User: The target is a Shewanella zinc-binding protein, or possibly one domain of it: MNQIINNGDLPLVYSCSGSSNVAQLANSLAIELNALGIAEMSCISGVGGNVRPLVKLAKSGRPIIAIDGCPLSCSASCLNQHNIKATHHFELTNTMNLQKRQYNQCSQTDLQSALAMIISKISD

The starting design is a 94-residue minibinder: MSRRERRLARRLARILRAIARAFRGGSRMFRVIVRALRRNFRHFRNGEVTLRQLAERFAHTGKVMSGNAGEMTRRQRRLWRRLYRASRRTLRAL

In silico complex, binder last:
């Protein structure tokens, strides 16, 4: 992403990583929230790896959206190691009643439904 | 900013105003997306984003929303396509 401008008035969004359908969906949701200008996507690996500028950004006081594909909740866990509780946390198997599957993809309909739900819940 | 660039930006602003009117009573999702577009335009007016960056965001949102399965009228969907096309025209002119 070739973004030059600071989006300091937007919430931050983090997604887990992984090969399952729900992990891929979590990442796709964070990417789309960023592309729509609703949130700024930042790097969960940087938070988990204790990369100072990325931890500083996570501690900035901005609202945080964490999207995890499975109950292990890796994004939330990375934030928690820095004493950060996400403002909104979505775990997709629970929230969207999706089944975790390896080497498969969620449908575009699943993406659009999850996106609409998340946008509704983070606003007001 | 050049006279041409000001003209292109005014066209995007007119389309954005039309979208904002058309979705005033729309679902929360559409209202949030419109608010995000307005924020980006404000950042452009304040010099915080370039016209290219504005048009890139508007083109993306226009394309995504024109293909969205959500409840909207044919006229509302056409406004998203208009935003997309005008944004693409702006990018080609830069």
């Amino acid at each position: 992403m070739n973004q030059i401008i600071n989006n300091g008035d937007l919430p931050l969004v983090y997604s887990c990583s992984g090969s399952s359908n729900v992990a891929q969906l979590a990442n796709s949701l964070a990417i789309e929230l960023n592309a729509l200008g609703i949130a700024e996507m930042s790097c969960i690996s940087g938070v988990g790896g204790n990369v100072r500028p990325l931890v500083k950004l996570a501690k900035s006081g901005r609202p945080i959206i964490a999207i995890d594909g499975c109950p292990l909740s890796c994004s939330a866990s990375c934030l928690n190691q820095h004493n950060i509780k996400a403002t909104h946390h979505f775990e997709l198997t629970n929230t969207m009643n999706l089944q975790k599957r390896q080497y498969n993809q969620c449908s575009q309909t699943d993406l659009q439904s999850a996106l609409a739900m998340i946008i509704s819940k983070i606003s007001d | 900013m050049s006279r041409r660039e000001r003209r292109l930006a005014r066209r995007l602003a007119r389309i954005l105003r039309a979208i904002a009117r058309a979705f005033r009573g729309g679902s929360r999702m559409f209202r949030v997306i419109v608010r995000a577009l307005r924020r980006n335009f404000r950042h452009f007016r304040n010099g915080e984003v370039t016209l290219r960056q504005l048009a890139e965001r508007f083109a993306h949102t226009g394309k995504v929303m024109s293909g969205n399965a959500g409840e909207m009228t044919r006229r509302q969907r056409r406004l998203w396509r208009r935003l997309y096309r005008a944004s693409r025209r702006t990018l080609r002119a830069l």

Where do they meet?

Reply: The binder's second and third helices lie against helical stretches of the target around Glu32 to Leu36 and Gln112 to Ser120, and against loop residues including Ile5, Gly37 and Ile38. All structures and binding outcomes here are computed, not measured.

User: Is the binder with Thr61→Trp predicted to be stronger or weaker than the starting design, our incumbent?

Reply: Much weaker. Thr61, in the third helix, rests against the target's Leu36. With tryptophan there is no reliable placement for the binder, which suggests that the large ring lacks room.

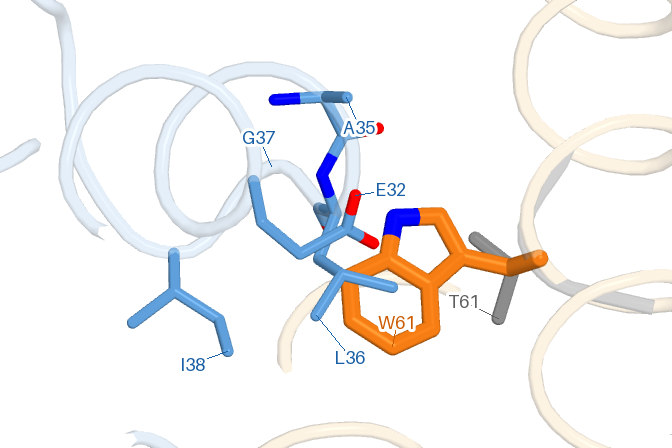
Thr61→Trp overlaid on the earlier pose near target Ala35 and Leu36, with the old side chain gray, the new one orange and target residues blue. In every panel, a dashed line is a polar contact in that particular model; the description keeps to bonds found in a majority of the models.

User: How does His60→Asn affect the modelled bound state?

Reply: It is strongly destabilised. His60, in the third helix, hydrogen-bonds to target Glu32 and leans on target Ala35. The candidate has no dependable pose. Asparagine can donate hydrogen bonds too, but may lack the reach and shape for both jobs.

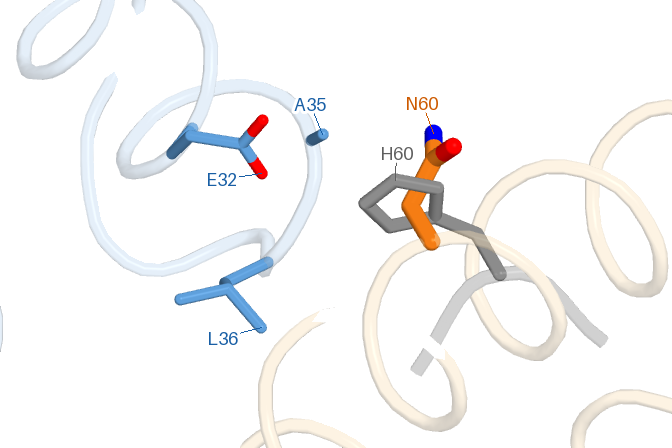
His60→Asn beside target Glu32, Ala35 and Leu36.

User: True or false: Arg57→Ala/Thr61→Phe is predicted to outperform the incumbent.

Reply: False, it falls far behind. Arg57, also in the third helix, hydrogen-bonds to the backbone of target Ala35 and lies across target Leu36 and Gly37. Alanine cannot make that bond, while phenylalanine adds bulk beside Leu36. No convincing complex emerges, and either change could be responsible.

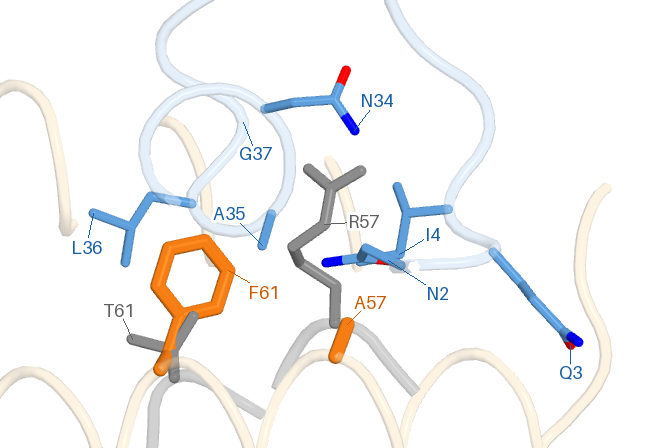
Arg57→Ala/Thr61→Phe near target Ala35, Leu36 and Gly37.

User: Tell me plainly whether Ala36→Arg helps or harms predicted binding.

Reply: It harms it badly. The binder's Ala36, in the second helix, sits against target Gly37. Glycine has no side chain, so this is a close approach to the backbone. Arginine probably cannot fit, and the docking becomes uncertain.

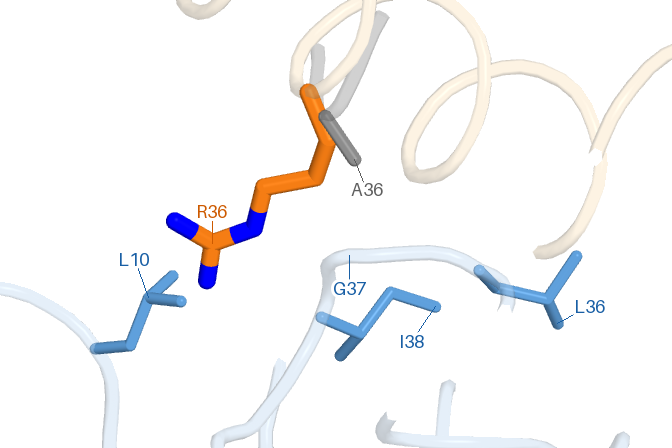
Ala36→Arg with target Leu10, Leu36, Gly37 and Ile38.

User: Should Glu48→Ile/Arg57→Asp bind more strongly or more weakly?

Reply: Far more weakly, by prediction, with no settled pose. The binder's loop residue Glu48 only grazes target Ile5. Aspartate at 57 cannot replace arginine's hydrogen bond and would put a negative charge near backbone oxygens. That is a plausible cause, though the changes are not separated.

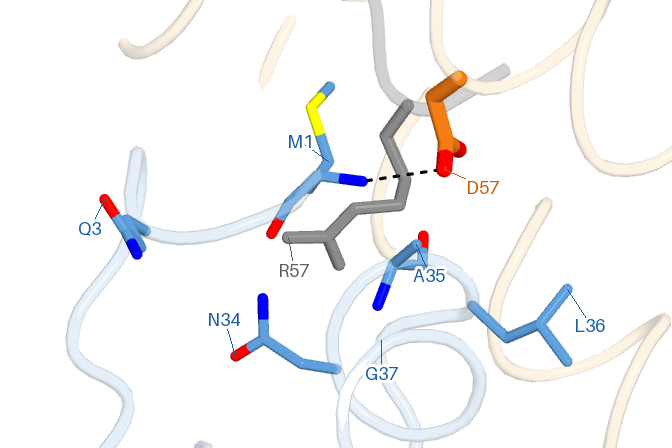
Arg57→Asp near target Asn34, Ala35, Leu36 and Gly37.

User: What does His43→Phe do to the computed bound state?

Reply: It destabilises it. His43, in the second helix, has no consistent partner on the target. Phenylalanine just brushes target Asn6, while the binder's Val49 loses its contact with target Ile5. The ring seems to gain less than it costs.

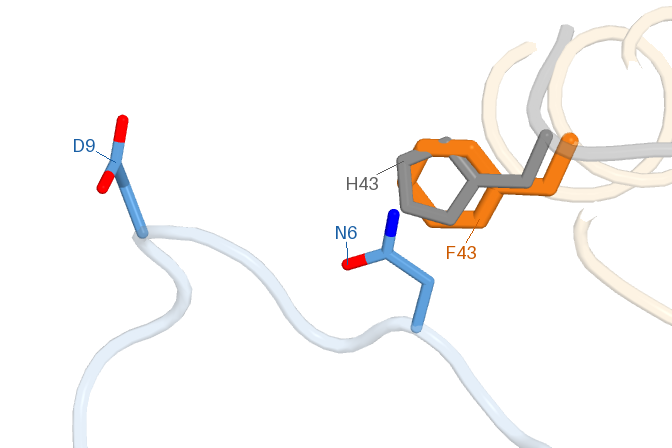
His43→Phe beside target Asn6 and Asp9.

User: True or false: Met29→Asp/Val49→Glu would beat the incumbent.

Reply: False, it is predicted to do much worse. Met29, in the second helix, nestles against target Ala116 and Ile119, and the loop residue Val49 meets target Ile5. Both changes put a charge against nonpolar surface, where shedding water is costly. That may be why no trustworthy pose remains, but the blame cannot be divided.

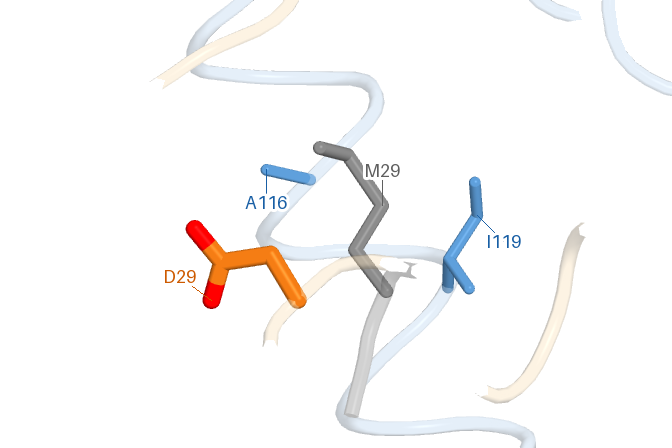
Met29→Asp overlaid on the earlier pose beside target Ala116 and Ile119.

User: Does Gln53→Tyr help or harm?

Reply: Neither, really, in the predictions. Gln53, in the third helix, skims target Ile5, whereas tyrosine lies against both Gln3 and Ile5. The binder's Arg39 and Asn68 gain hydrogen bonds to target Asn7 and Gln112 respectively, but Arg57 loses its packing on target Leu36 and Gly37. These may cancel out, and the incumbent stays.

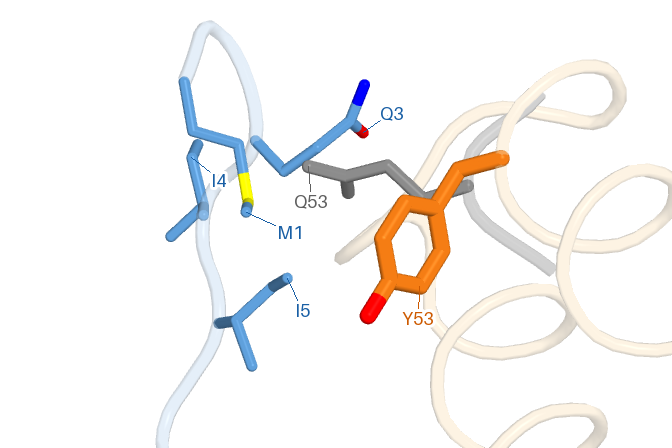
Gln53→Tyr with target Gln3, Ile4 and Ile5.

User: Is His60→Leu/Val64→Asn expected to bind more strongly or more weakly?

Reply: Much more weakly, and its placement is unreliable. Leucine cannot make His60's hydrogen bond to target Glu32, a residue that Val64, one helical turn along, only grazes. Since asparagine at 60 also fares badly, losing histidine is the likelier cause, though the change at 64 may contribute.

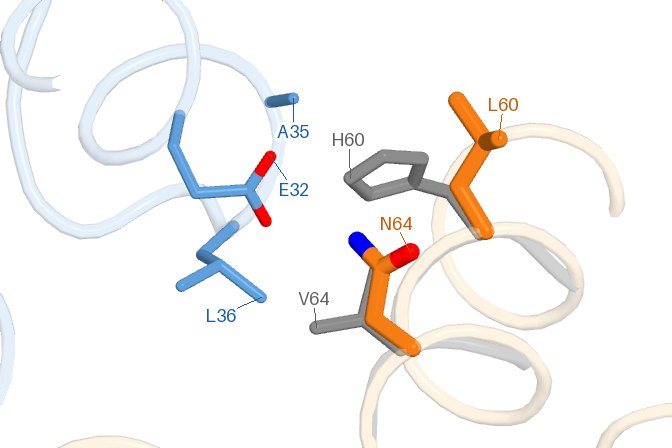
His60→Leu/Val64→Asn overlaid on the earlier pose near target Glu32, Ala35 and Leu36.

User: How would you characterise the impact of Asn68→Tyr on the bound state?

Reply: It is predicted to be stabilised. Asn68, in the loop after the third helix, hardly reaches target Gln112, but tyrosine packs against it. The binder's Ile33 also gains a contact with target Ile119. The broad ring plausibly gives glutamine's side chain a surface to lie on. This candidate becomes the incumbent.

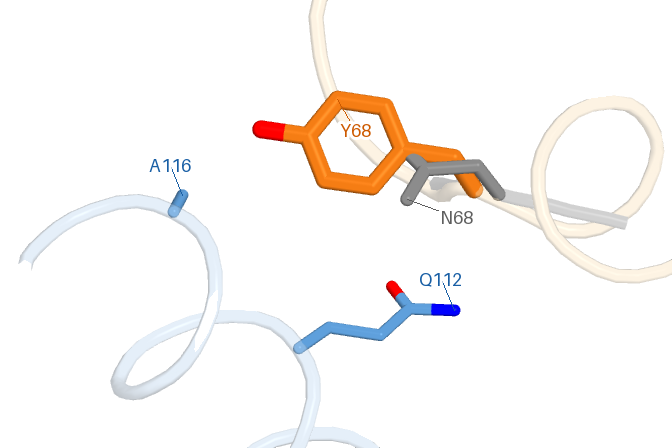
Asn68→Tyr beside target Gln112 and Ala116.

User: True or false: adding Arg28→Lys/Asn40→Arg would outperform that incumbent.

Reply: True, according to the predictions. Both positions are in the second helix. In the incumbent, Arg28 lies against target Ser120 and Ser123 and forms a salt bridge with target Asp124. Lysine keeps the serine contacts without the bridge. Neither residue at 40 engages the target consistently.

Meanwhile, the binder's Arg39 gains a hydrogen bond to the backbone of target Gly37, giving up its bond to the Asn6 backbone, its salt bridge with Asp9 and its contact with Leu10. These shifts do not clearly explain the gain, and neither change can be credited alone. Both are carried forward in the new incumbent.

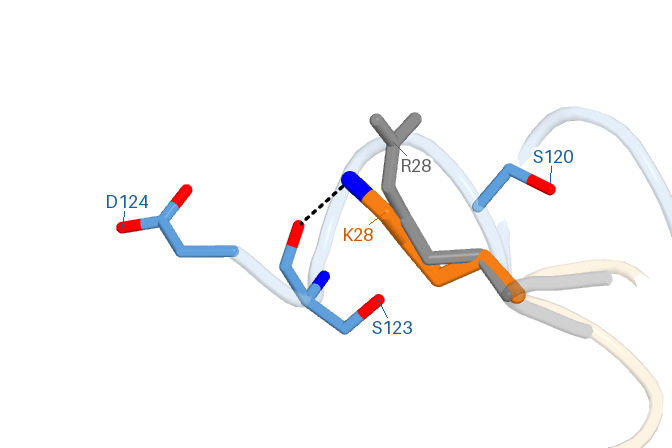
Arg28→Lys with target Ser120, Ser123 and Asp124.

User: Plainly, does His43→Leu help or harm predicted binding?

Reply: Neither, so histidine stays. In this incumbent His43 rests on target Asn6, while leucine only brushes target Ile5. The binder's Arg39 regains target Leu10 but loses its hydrogen bond to Gly37, apparently an even trade.

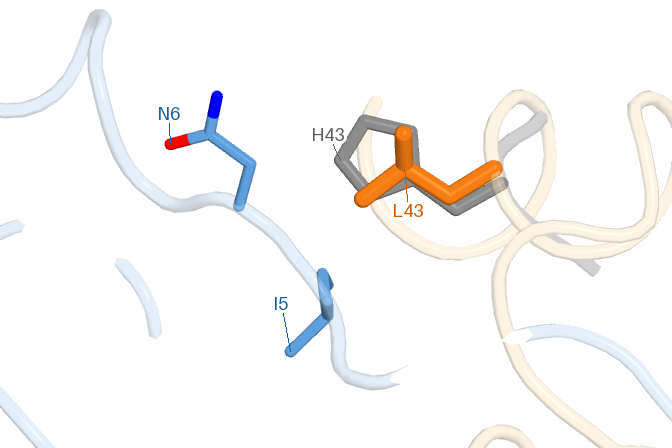
His43→Leu beside target Ile5 and Asn6.

User: Is Met29→Phe a stronger or weaker binder than the incumbent?

Reply: Its predicted binding is about on par. Phenylalanine covers target Ala116 and Ile119 as methionine does, while the binder's Ile33 shifts from target Ile119 to Leu36. This patch seems to accept either hydrophobic side chain, and methionine remains.

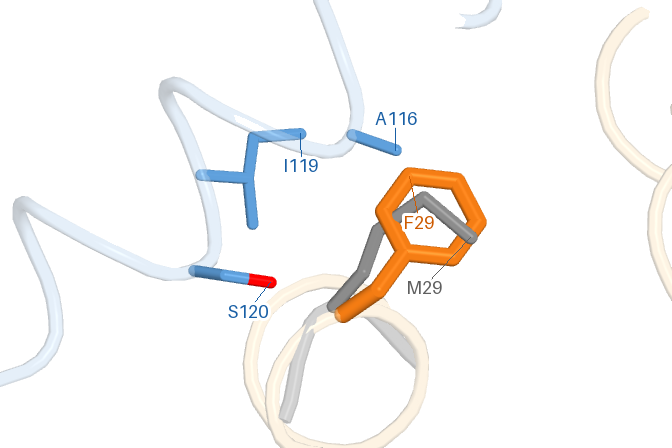
Met29→Phe with target Ala116, Ile119 and Ser120.

User: What does Ser27→Pro/Met29→Phe do to the modelled bound state?

Reply: It leaves it essentially unaltered. Position 27, in the loop before the second helix, makes no lasting target contact as serine or proline. Phe29 again meets target Ala116 and Ile119, and the binder's Ile33 again loses Ile119. Proline can stiffen a loop, but shows no benefit here, so neither change is kept.

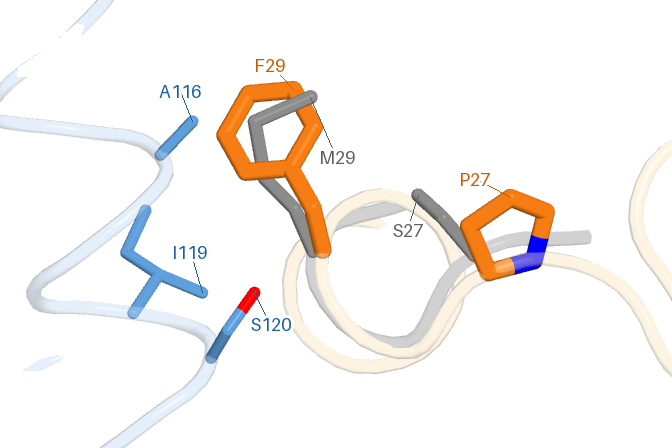
Ser27→Pro/Met29→Phe, shown with target Ala116, Ile119 and Ser120.

User: True or false: Thr61→Phe by itself would outperform the incumbent.

Reply: False, it is predicted to underperform severely. Threonine's contact with target Leu36 gives way to an unresolved pose, even with Arg57 intact. Taken with the tryptophan result, this suggests a space too tight for an aromatic ring.

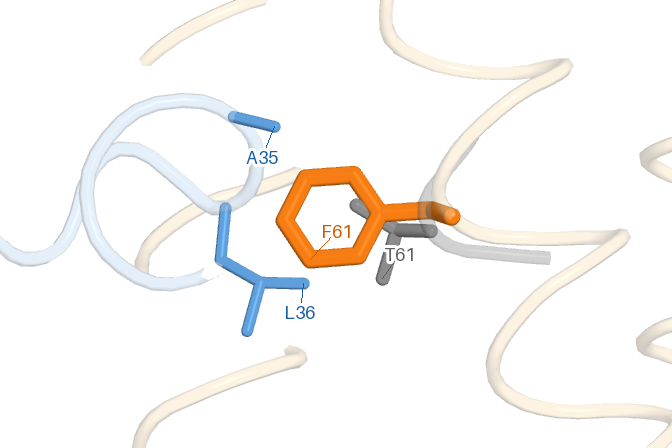
Thr61→Phe beside target Ala35 and Leu36.

User: Is Gln53→Leu expected to help or harm binding?

Reply: Neither, really. In this incumbent Gln53 has no steady hold on the target, and leucine finds none either. Hydrophobic surface presumably earns little without a partner, so glutamine stays.

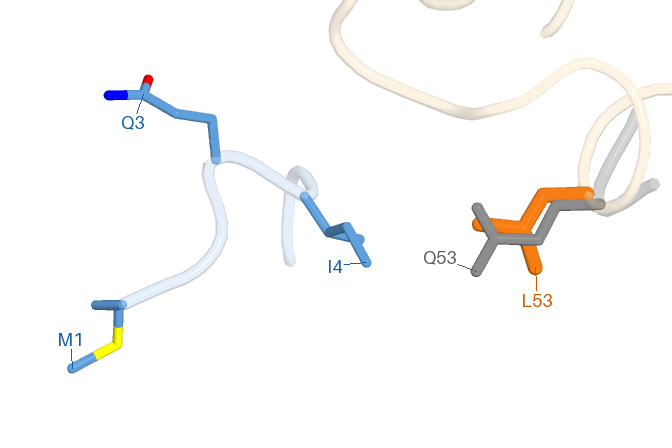
Gln53→Leu near target Met1, Gln3 and Ile4.

User: Stronger or weaker with Phe41→Tyr?

Reply: About the same in computed binding. Position 41 is in the second helix, but neither ring engages the target, so the added hydroxyl appears to have nothing to offer the interface. The incumbent stands.

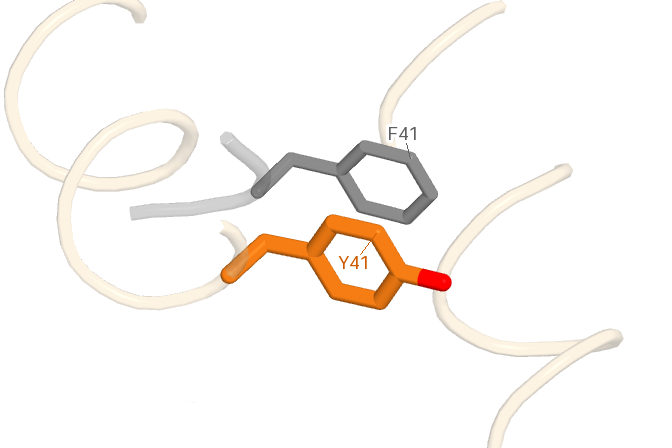
Phe41→Tyr, with no target residue close enough to be drawn.

User: How does Ala36→Ile affect the predicted bound state?

Reply: It is greatly destabilised. In the incumbent, the binder's Ala36 lightly touches target Leu36, Gly37 and Ile38. Isoleucine presses on Gly37 and Ile38, but the binder's Val32 loses target Ile38, Ile33 loses target Ile119, and Arg39 loses its hydrogen bond to target Gly37. The extra bulk probably props the helix away, consistent with the arginine result.

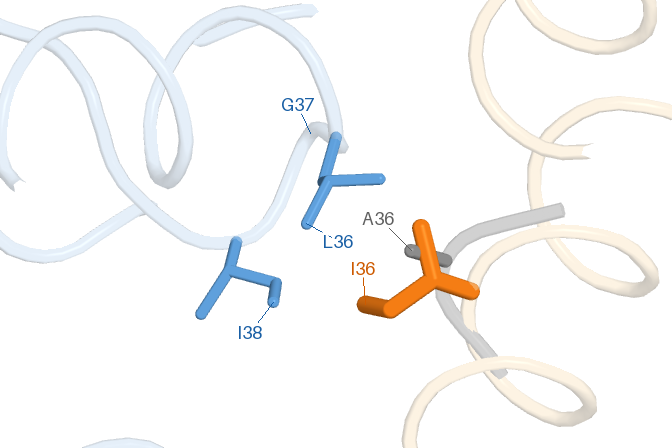
Ala36→Ile with target Leu36, Gly37 and Ile38.

User: Which design comes out best overall?

Reply: The one carrying Arg28→Lys/Asn40→Arg/Asn68→Tyr, which has a confidently modelled interface and is predicted to bind far better than the start: MSRRERRLARRLARILRAIARAFRGGSKMFRVIVRALRRRFRHFRNGEVTLRQLAERFAHTGKVMSGYAGEMTRRQRRLWRRLYRASRRTLRAL

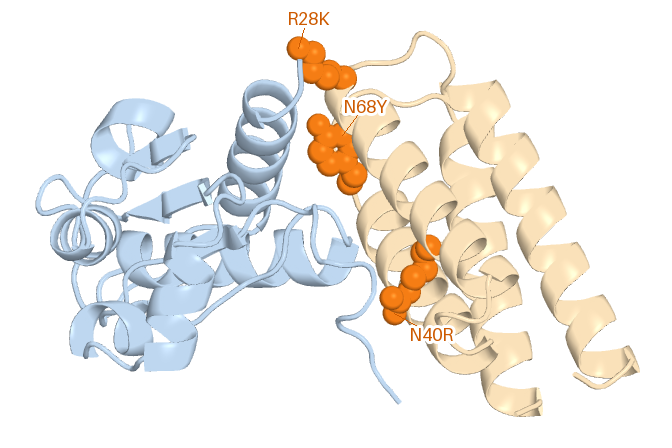
The final complex, with the target pale blue, the binder pale orange and side chains that differ from the start as orange spheres.

User: What does this target want from a binder?

Reply: The predictions favor a close fit along both helices. On the second, hydrophobic Met29, Val32 and Ile33 cover the target's Ile38, Ala116 and Ile119, with phenylalanine an equal option at 29. Lys28 lies against target Ser120 and Ser123, though it is only tested together with Arg40. Arg39 bonds to the target's Gly37 backbone, and His43 rests on target Asn6.

On the third helix, they favor Arg57 reaching the target's Ala35 backbone, His60 bonding to target Glu32, and a compact Thr61 against target Leu36. Beyond these, Tyr68 offers a ring to target Gln112, which the binder's backbone also hydrogen-bonds at Gly67 and Ala69.

They disfavor enlarging the binder's Ala36, putting aromatic rings at 61, replacing His60 and, less sharply, phenylalanine at 43. Removing Arg57 or placing acids at 29 and 49 also looks risky, although that evidence comes from paired changes. The changes tried at 27, 41 and 53 make little predicted difference. Overall, the predictions favor small side chains where the binder meets target Leu36 and Gly37, with added bulk where there appears to be room, beside target Gln112.